A binder at this site on the bacterial toxin MazF5 had to deal with hydrophobic and acidic side chains lying close together. The surface combined a largely nonpolar stretch of helix with neighbouring loops, and among its greasy groups sat carboxylates, which are costly to take out of water.

The target sequence was: MNRGEVRWYSFKPPDKRRPVLILTRNSAISFLNDVTIAPVTSNIRDIPSEIVIGPEDGMPYHCAVNFDHIQTVSKDRLGELIATLSDDKMAEAGVAICFALGVEI

The starting design, a 63-residue minibinder, was: SWREEFERLARTDPIVAEMLRLAREGLGITDATMERFLRYSPENRRAFVEFFAARLERRRRRQ

In silico complex, binder last:
């Protein structure tokens, strides 16, 4: 399990399984019980707090990662690996994360 | 290409012009970011430009 992986995740019942992007830094993942994730949605809104991913990234369709809904979840609730985003895509994600969280450094 | 569309819009839209200027400042702005910017609403374009302008200002104060 690494930062940049997109995996299946089951939210609260009535469960909707959704892909999520793992954001926690690799140096902490094996050490922590929980990881920070952002949900993936098929509803692409073309806003600065999202990134767009698709078949070129290993996803089955075009979709968006929504950094306005970042949350911490138990590693036990993470399922099968769907894709691993490239370093370039994760750099794009970093910009969107900073925008979403108001981090202007 | 996004560059031709950006330069065309920048002639009459100061927010687009500022984004094009900020893209040259090495703030981690990629080609993918520039292409998506053209799809943002005018309100989101302004918010995004203001965000990067603030980042550049903070970096310059630290020099």
């Amino acid at each position: 399990m690494n930062r940049g992986e997109v995996r299946w995740y089951s939210f609260k019942p009535p469960d909707k399984r959704r892909p999520v992007l793992i954001l926690t830094r690799n140096s902490a993942i094996s050490f922590l019980n929980d990881v920070t994730i952002a949900p993936v949605t098929s509803n692409i809104r073309d806003i600065p707090s999202e990134i767009v991913i698709g078949p070129e990234d290993g996803m089955p369709y075009h979709c968006a990662v929504n950094f306005d809904h970042i949350q911490t979840v138990s590693k036990d609730r993470l399922g099968e690996l769907i894709a691993t985003l490239s370093d370039d895509k994760m750099a794009e994600a970093g910009v969107a994360i900073c925008f979403a969280l108001g981090v202007e450094i | 290409s996004w560059r031709e569309e950006f330069e065309r819009l920048a002639r009459t839209d100061p927010i687009v012009a500022e984004m094009l200027r900020l893209a040259r400042e090495g703030l981690g702005i990629t080609d993918a970011t520039m292409e998506r910017f053209l799809r943002y609403s005018p309100e989101n374009r302004r918010a995004f430009v203001e965000f990067f302008a603030a980042r550049l200002e903070r970096r310059r104060r630290r020099q």

The binder's fourth helix lay against target P48, V95, C98 and F99 and ran on to E104 and I105, while its third helix and the following loop reached target E92 and the loop around D46. All structures and binding outcomes here were computational estimates, and none was measured. Each trial made a swap in the parent, meaning the best design up to that point.

Trial 1, F48D, gave a predicted loss. In the fourth helix, binder F48 had rested against target P48, V95 and F99, bridging loop and helix, whereas aspartate reached only P48. Lost packing and a charge placed in nonpolar surroundings probably both contributed, and the starting design remained the parent.

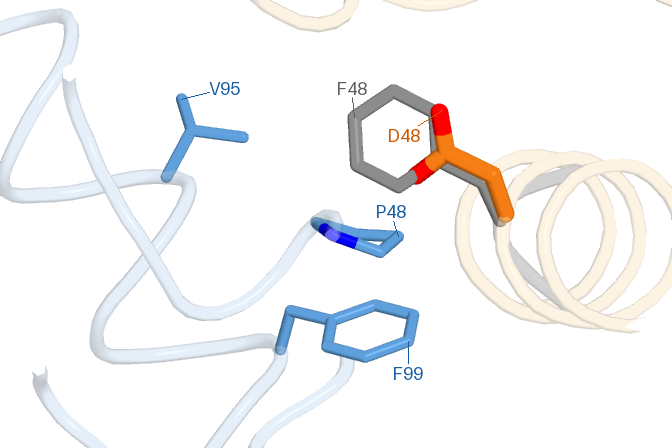
F48D beside target P48, V95 and F99, with the old side chain in gray, the new one in orange and target residues in blue. Here and below, any dashes link polar atoms that lie close in one sampled model; a bond that most other predictions lack is treated as absent in the text.

In trial 2, A54R brought a large predicted gain. Farther along the same helix, the alanine had simply leaned on target E104. Arginine kept that packing and added a salt bridge to the carboxylate, the likely source of the improvement. This variant became the parent.

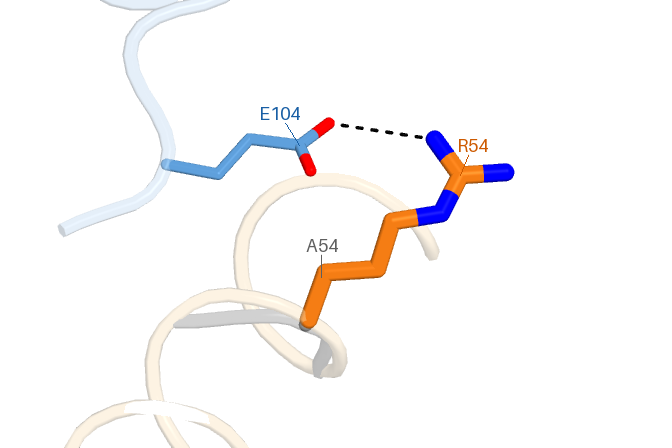
A54R with target E104.

Trial 3 made the swap A32E, and predicted affinity was much lower. Binder A32, in the third helix, had only grazed target E92. The variant could not be placed reliably on the target, so repulsion between the glutamates was a plausible reason without a structure to support it. Alanine stayed.

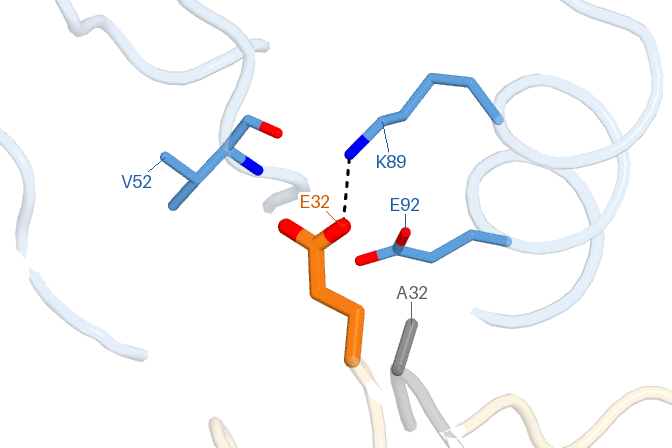
A32E with target V52, K89 and E92.

With R58A in trial 4, predicted affinity was higher. Binder R58, in the fourth helix, had packed against target E104 and formed a salt bridge with it, while alanine made only glancing contact with E104 and I105. The contacts alone did not explain the gain. Perhaps, with binder R54 already paired to that glutamate, another arginine a turn away added mostly crowding and repulsion. R58A was carried forward with A54R.

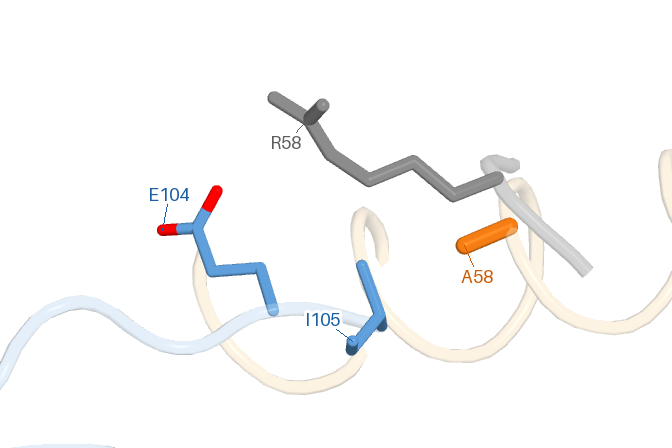
R58A with target E104 and I105.

Trial 5, F6A, left predicted affinity essentially unchanged. This position lay in the binder's first helix, and neither side chain made lasting contact with the target, which fitted the neutral result. The parent kept F6.

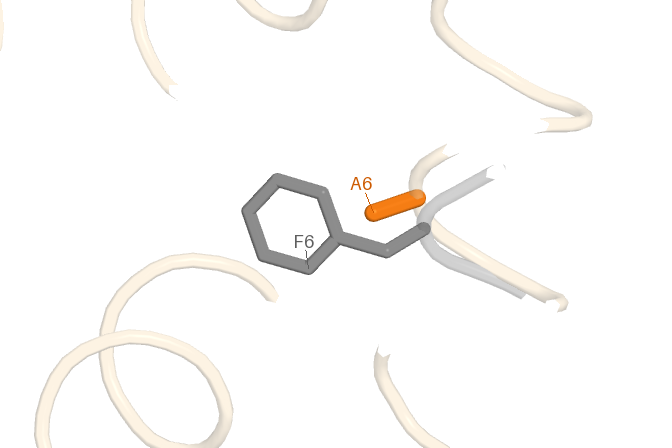
F6A, with no target residue near enough to be drawn.

A swap of F51M in trial 6 produced a large predicted loss. From the middle of the fourth helix, binder F51 had touched target C98, F99 and E104. Methionine held on to C98 and F99 but not E104. Being hydrophobic was apparently not enough here, and a flexible chain may have been a poor substitute for a broad, rigid ring. The swap was dropped.

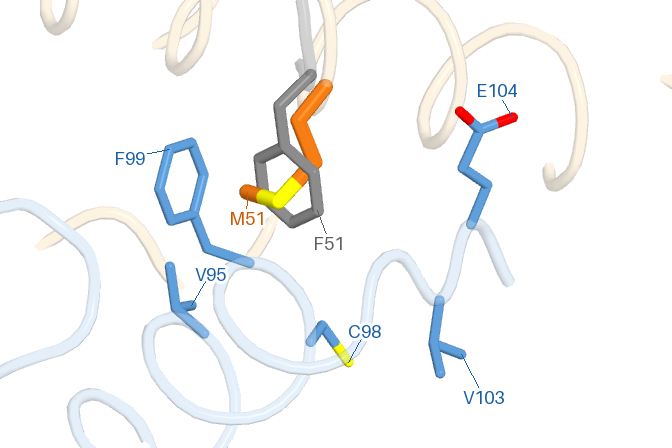
F51M with target V95, C98, F99, V103 and E104.

In trial 7, R62F lowered predicted affinity sharply. Near the end of the fourth helix, the arginine had just brushed target I105, and phenylalanine settled against it more fully. That closer contact did not account for the loss. The arginine may have mattered for its long-range attraction to an acidic site or for its effect on the helix end, and it was retained.

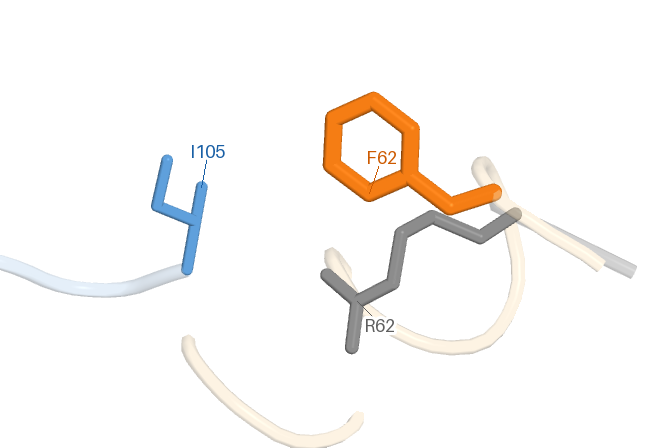
R62F with target I105.

Trial 8, Y40R, resulted in a large predicted loss. Binder Y40, in the loop between the third and fourth helices, had lain across target D46, I47 and P48. An arginine might in principle have paired with D46, but no dependable binding arrangement emerged for the variant. The ring's fit against the target loop probably helped seat the binder, and the parent kept it.

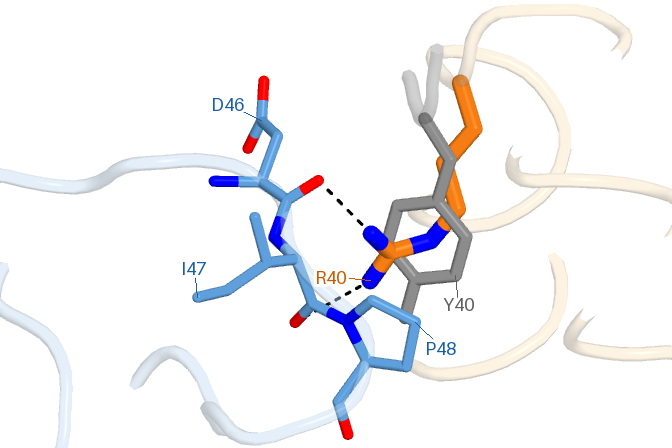
Y40R with target D46, I47 and P48.

After F48L in trial 9, predicted affinity was lower. Leucine preserved the contacts with target P48 and F99 but lost the one that phenylalanine had made with V95. Aspartate had lost it too, which suggested that this position needed reach as well as nonpolar character. Binder F48 stayed.

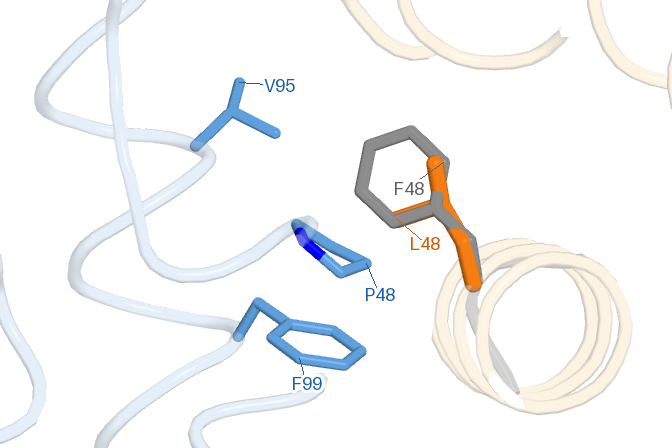
F48L with target P48, V95 and F99.

Trial 10 introduced R62W, with a large predicted loss. The arginine's faint contact with target I105 gave way to no persistent contact at all. Both aromatic replacements had now fared badly, whether or not they lay against I105, so removing the arginine or adding a bulky ring seemed a likelier cause than any particular contact. The parent was unchanged.

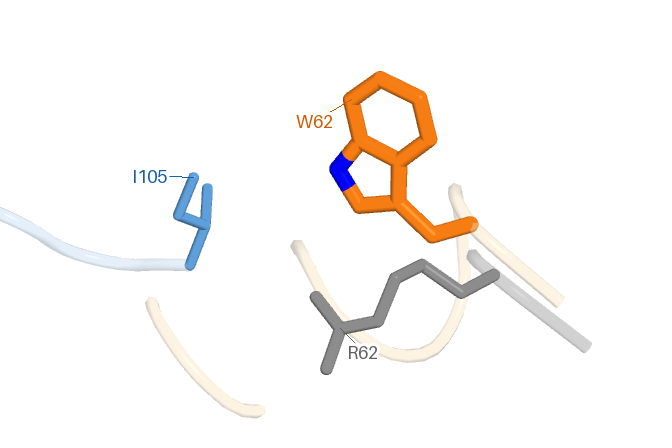
R62W with target I105.

In trial 11, A32E, now in the parent carrying R58A, gave much lower predicted affinity. Where alanine had scarcely met target E92, the glutamate pressed against it and formed a salt bridge with target K89. It also brought its charge close to target E56 and E92. Repulsion from those acids probably outweighed the new ion pair, and alanine was again kept.

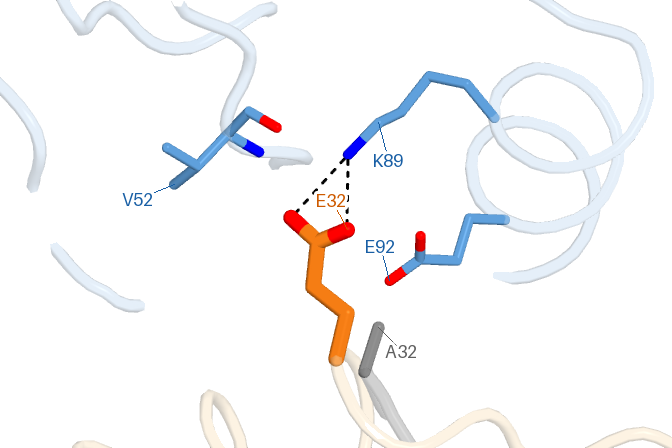
A32E alongside target V52, K89 and E92.

Trial 12, T33I, yielded a predicted gain. Binder T33, in the third helix, had made no consistent contact, whereas isoleucine packed against target V95, a residue also touched by binder F48 and F52. Trading a hydroxyl for a larger hydrocarbon group plausibly extended that hydrophobic cluster. T33I joined A54R and R58A in the parent.

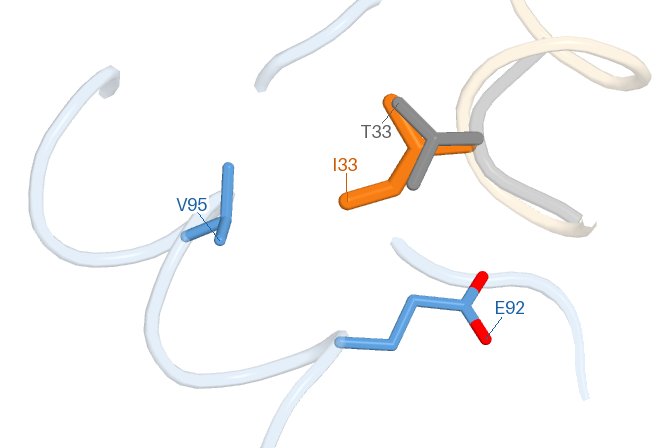
T33I with target E92 and V95.

With R39I in trial 13, predicted affinity fell. Binder R39, at the end of the third helix, had both lain against target D46 and formed a salt bridge with it. Isoleucine kept the packing alone, so the missing charge pair was the likely cost. The arginine remained.

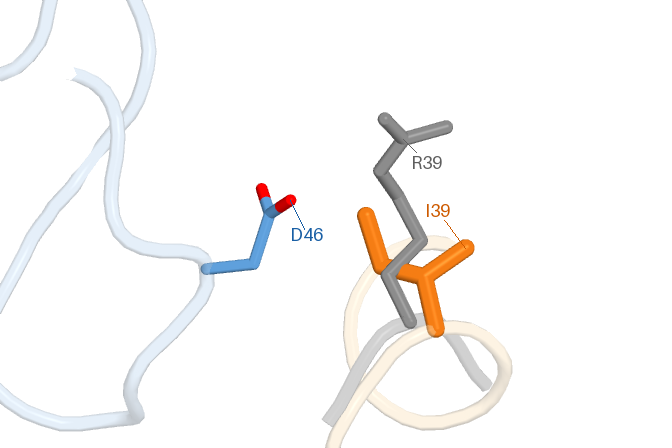
R39I with target D46.

Trial 14, N44D, led to a predicted loss. Early in the fourth helix, both asparagine and aspartate sat against target P48, so the contacts offered no direct explanation. Since the two are nearly the same shape, a reasonable suspect was the new negative charge facing the loop that carried target D46. The swap was not kept.

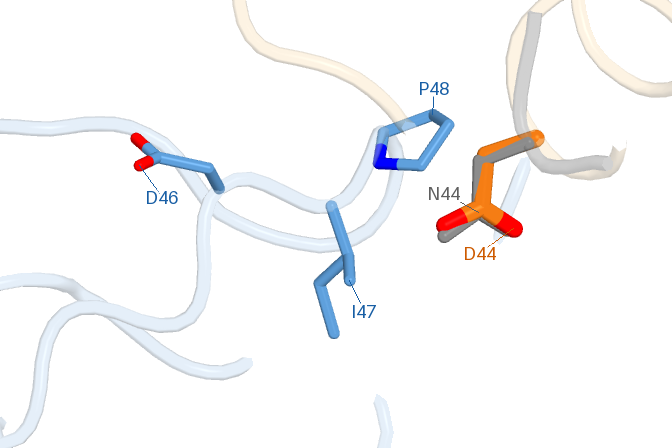
N44D with target D46, I47 and P48.

In trial 15, I33V gave lower predicted affinity. Valine lost the isoleucine's packing against target V95 and only skimmed E92. It is nonpolar but about the size of the original threonine, so the advantage of isoleucine seemed to lie in the extra carbon that let it reach V95. Binder I33 stayed.

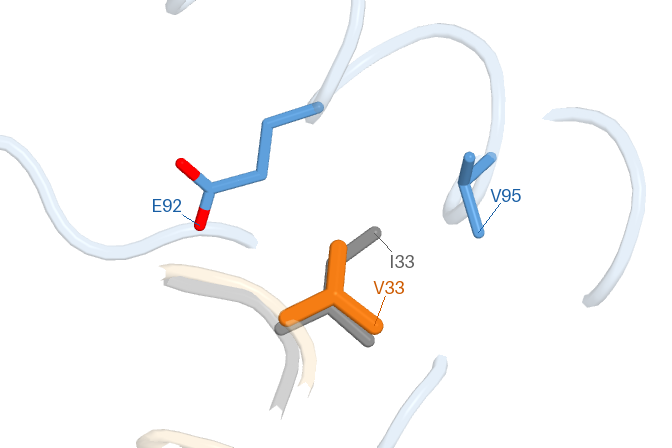
I33V with target E92 and V95.

Trial 16 made F51M in the parent carrying T33I, and the predicted loss was large. As before, methionine retained target C98 and F99 and gave up E104. This time binder R55 also lost its packing against target C98 and E104 and its hydrogen bond to the backbone of I105. The ring, which was kept, may therefore have helped hold the next turn of helix against the target's tail.

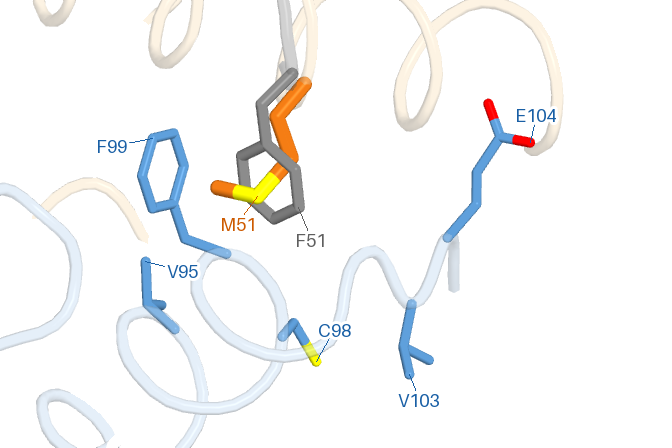
F51M alongside target V95, C98, F99, V103 and E104.

In trial 17, A47K made no appreciable difference to predicted affinity. At this fourth-helix position, alanine and lysine both rested on target F99. Presumably the lysine's hydrocarbon stem stood in for the methyl group while its charge stayed in water. The parent kept A47.

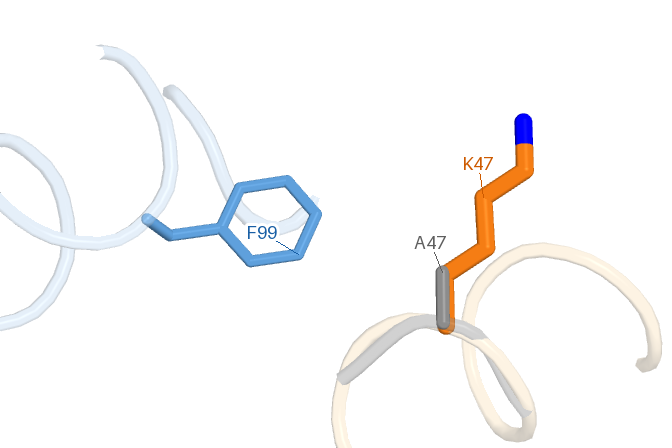
A47K with target F99.

The best design overall carried T33I, A54R and R58A. Its predicted affinity was much higher than that of the start, and its interface was modelled with confidence.

Its sequence was: SWREEFERLARTDPIVAEMLRLAREGLGITDAIMERFLRYSPENRRAFVEFFARRLEARRRRQ

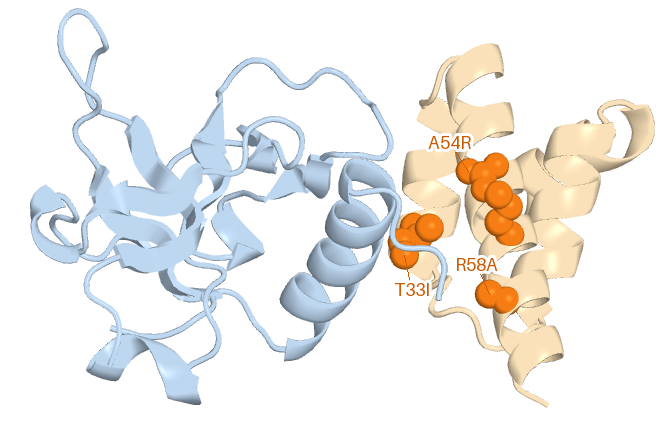
The whole final complex, with the target in pale blue, the binder in pale orange and the side chains that differ from the start as orange spheres.

Taken together, the predictions favored an aromatic centre on the binder: F48 spanning target P48, V95 and F99, F51 covering target C98, F99 and E104, and Y40 lying along the target loop from D46 to P48. Beside these, binder position 33 did best with a nonpolar side chain long enough to reach target V95. Around that centre they favored arginines matched to the acids, binder R39 with target D46 and binder R54 with target E104. Binder R36, F52 and R55 also made contacts in the final model, but were never varied.

Elsewhere on the binder, the predictions preferred alanine to glutamate at 32, neutral asparagine to aspartate at 44, and arginine to an aromatic ring at 62, while tolerating lysine at 47 and alanine at 6. The things to avoid, by these estimates, were smaller or more flexible replacements for the central rings, new negative charge near the target's acids, a hydrophobic residue in place of the partner for target D46, and an additional arginine at binder position 58 once R54 had engaged target E104.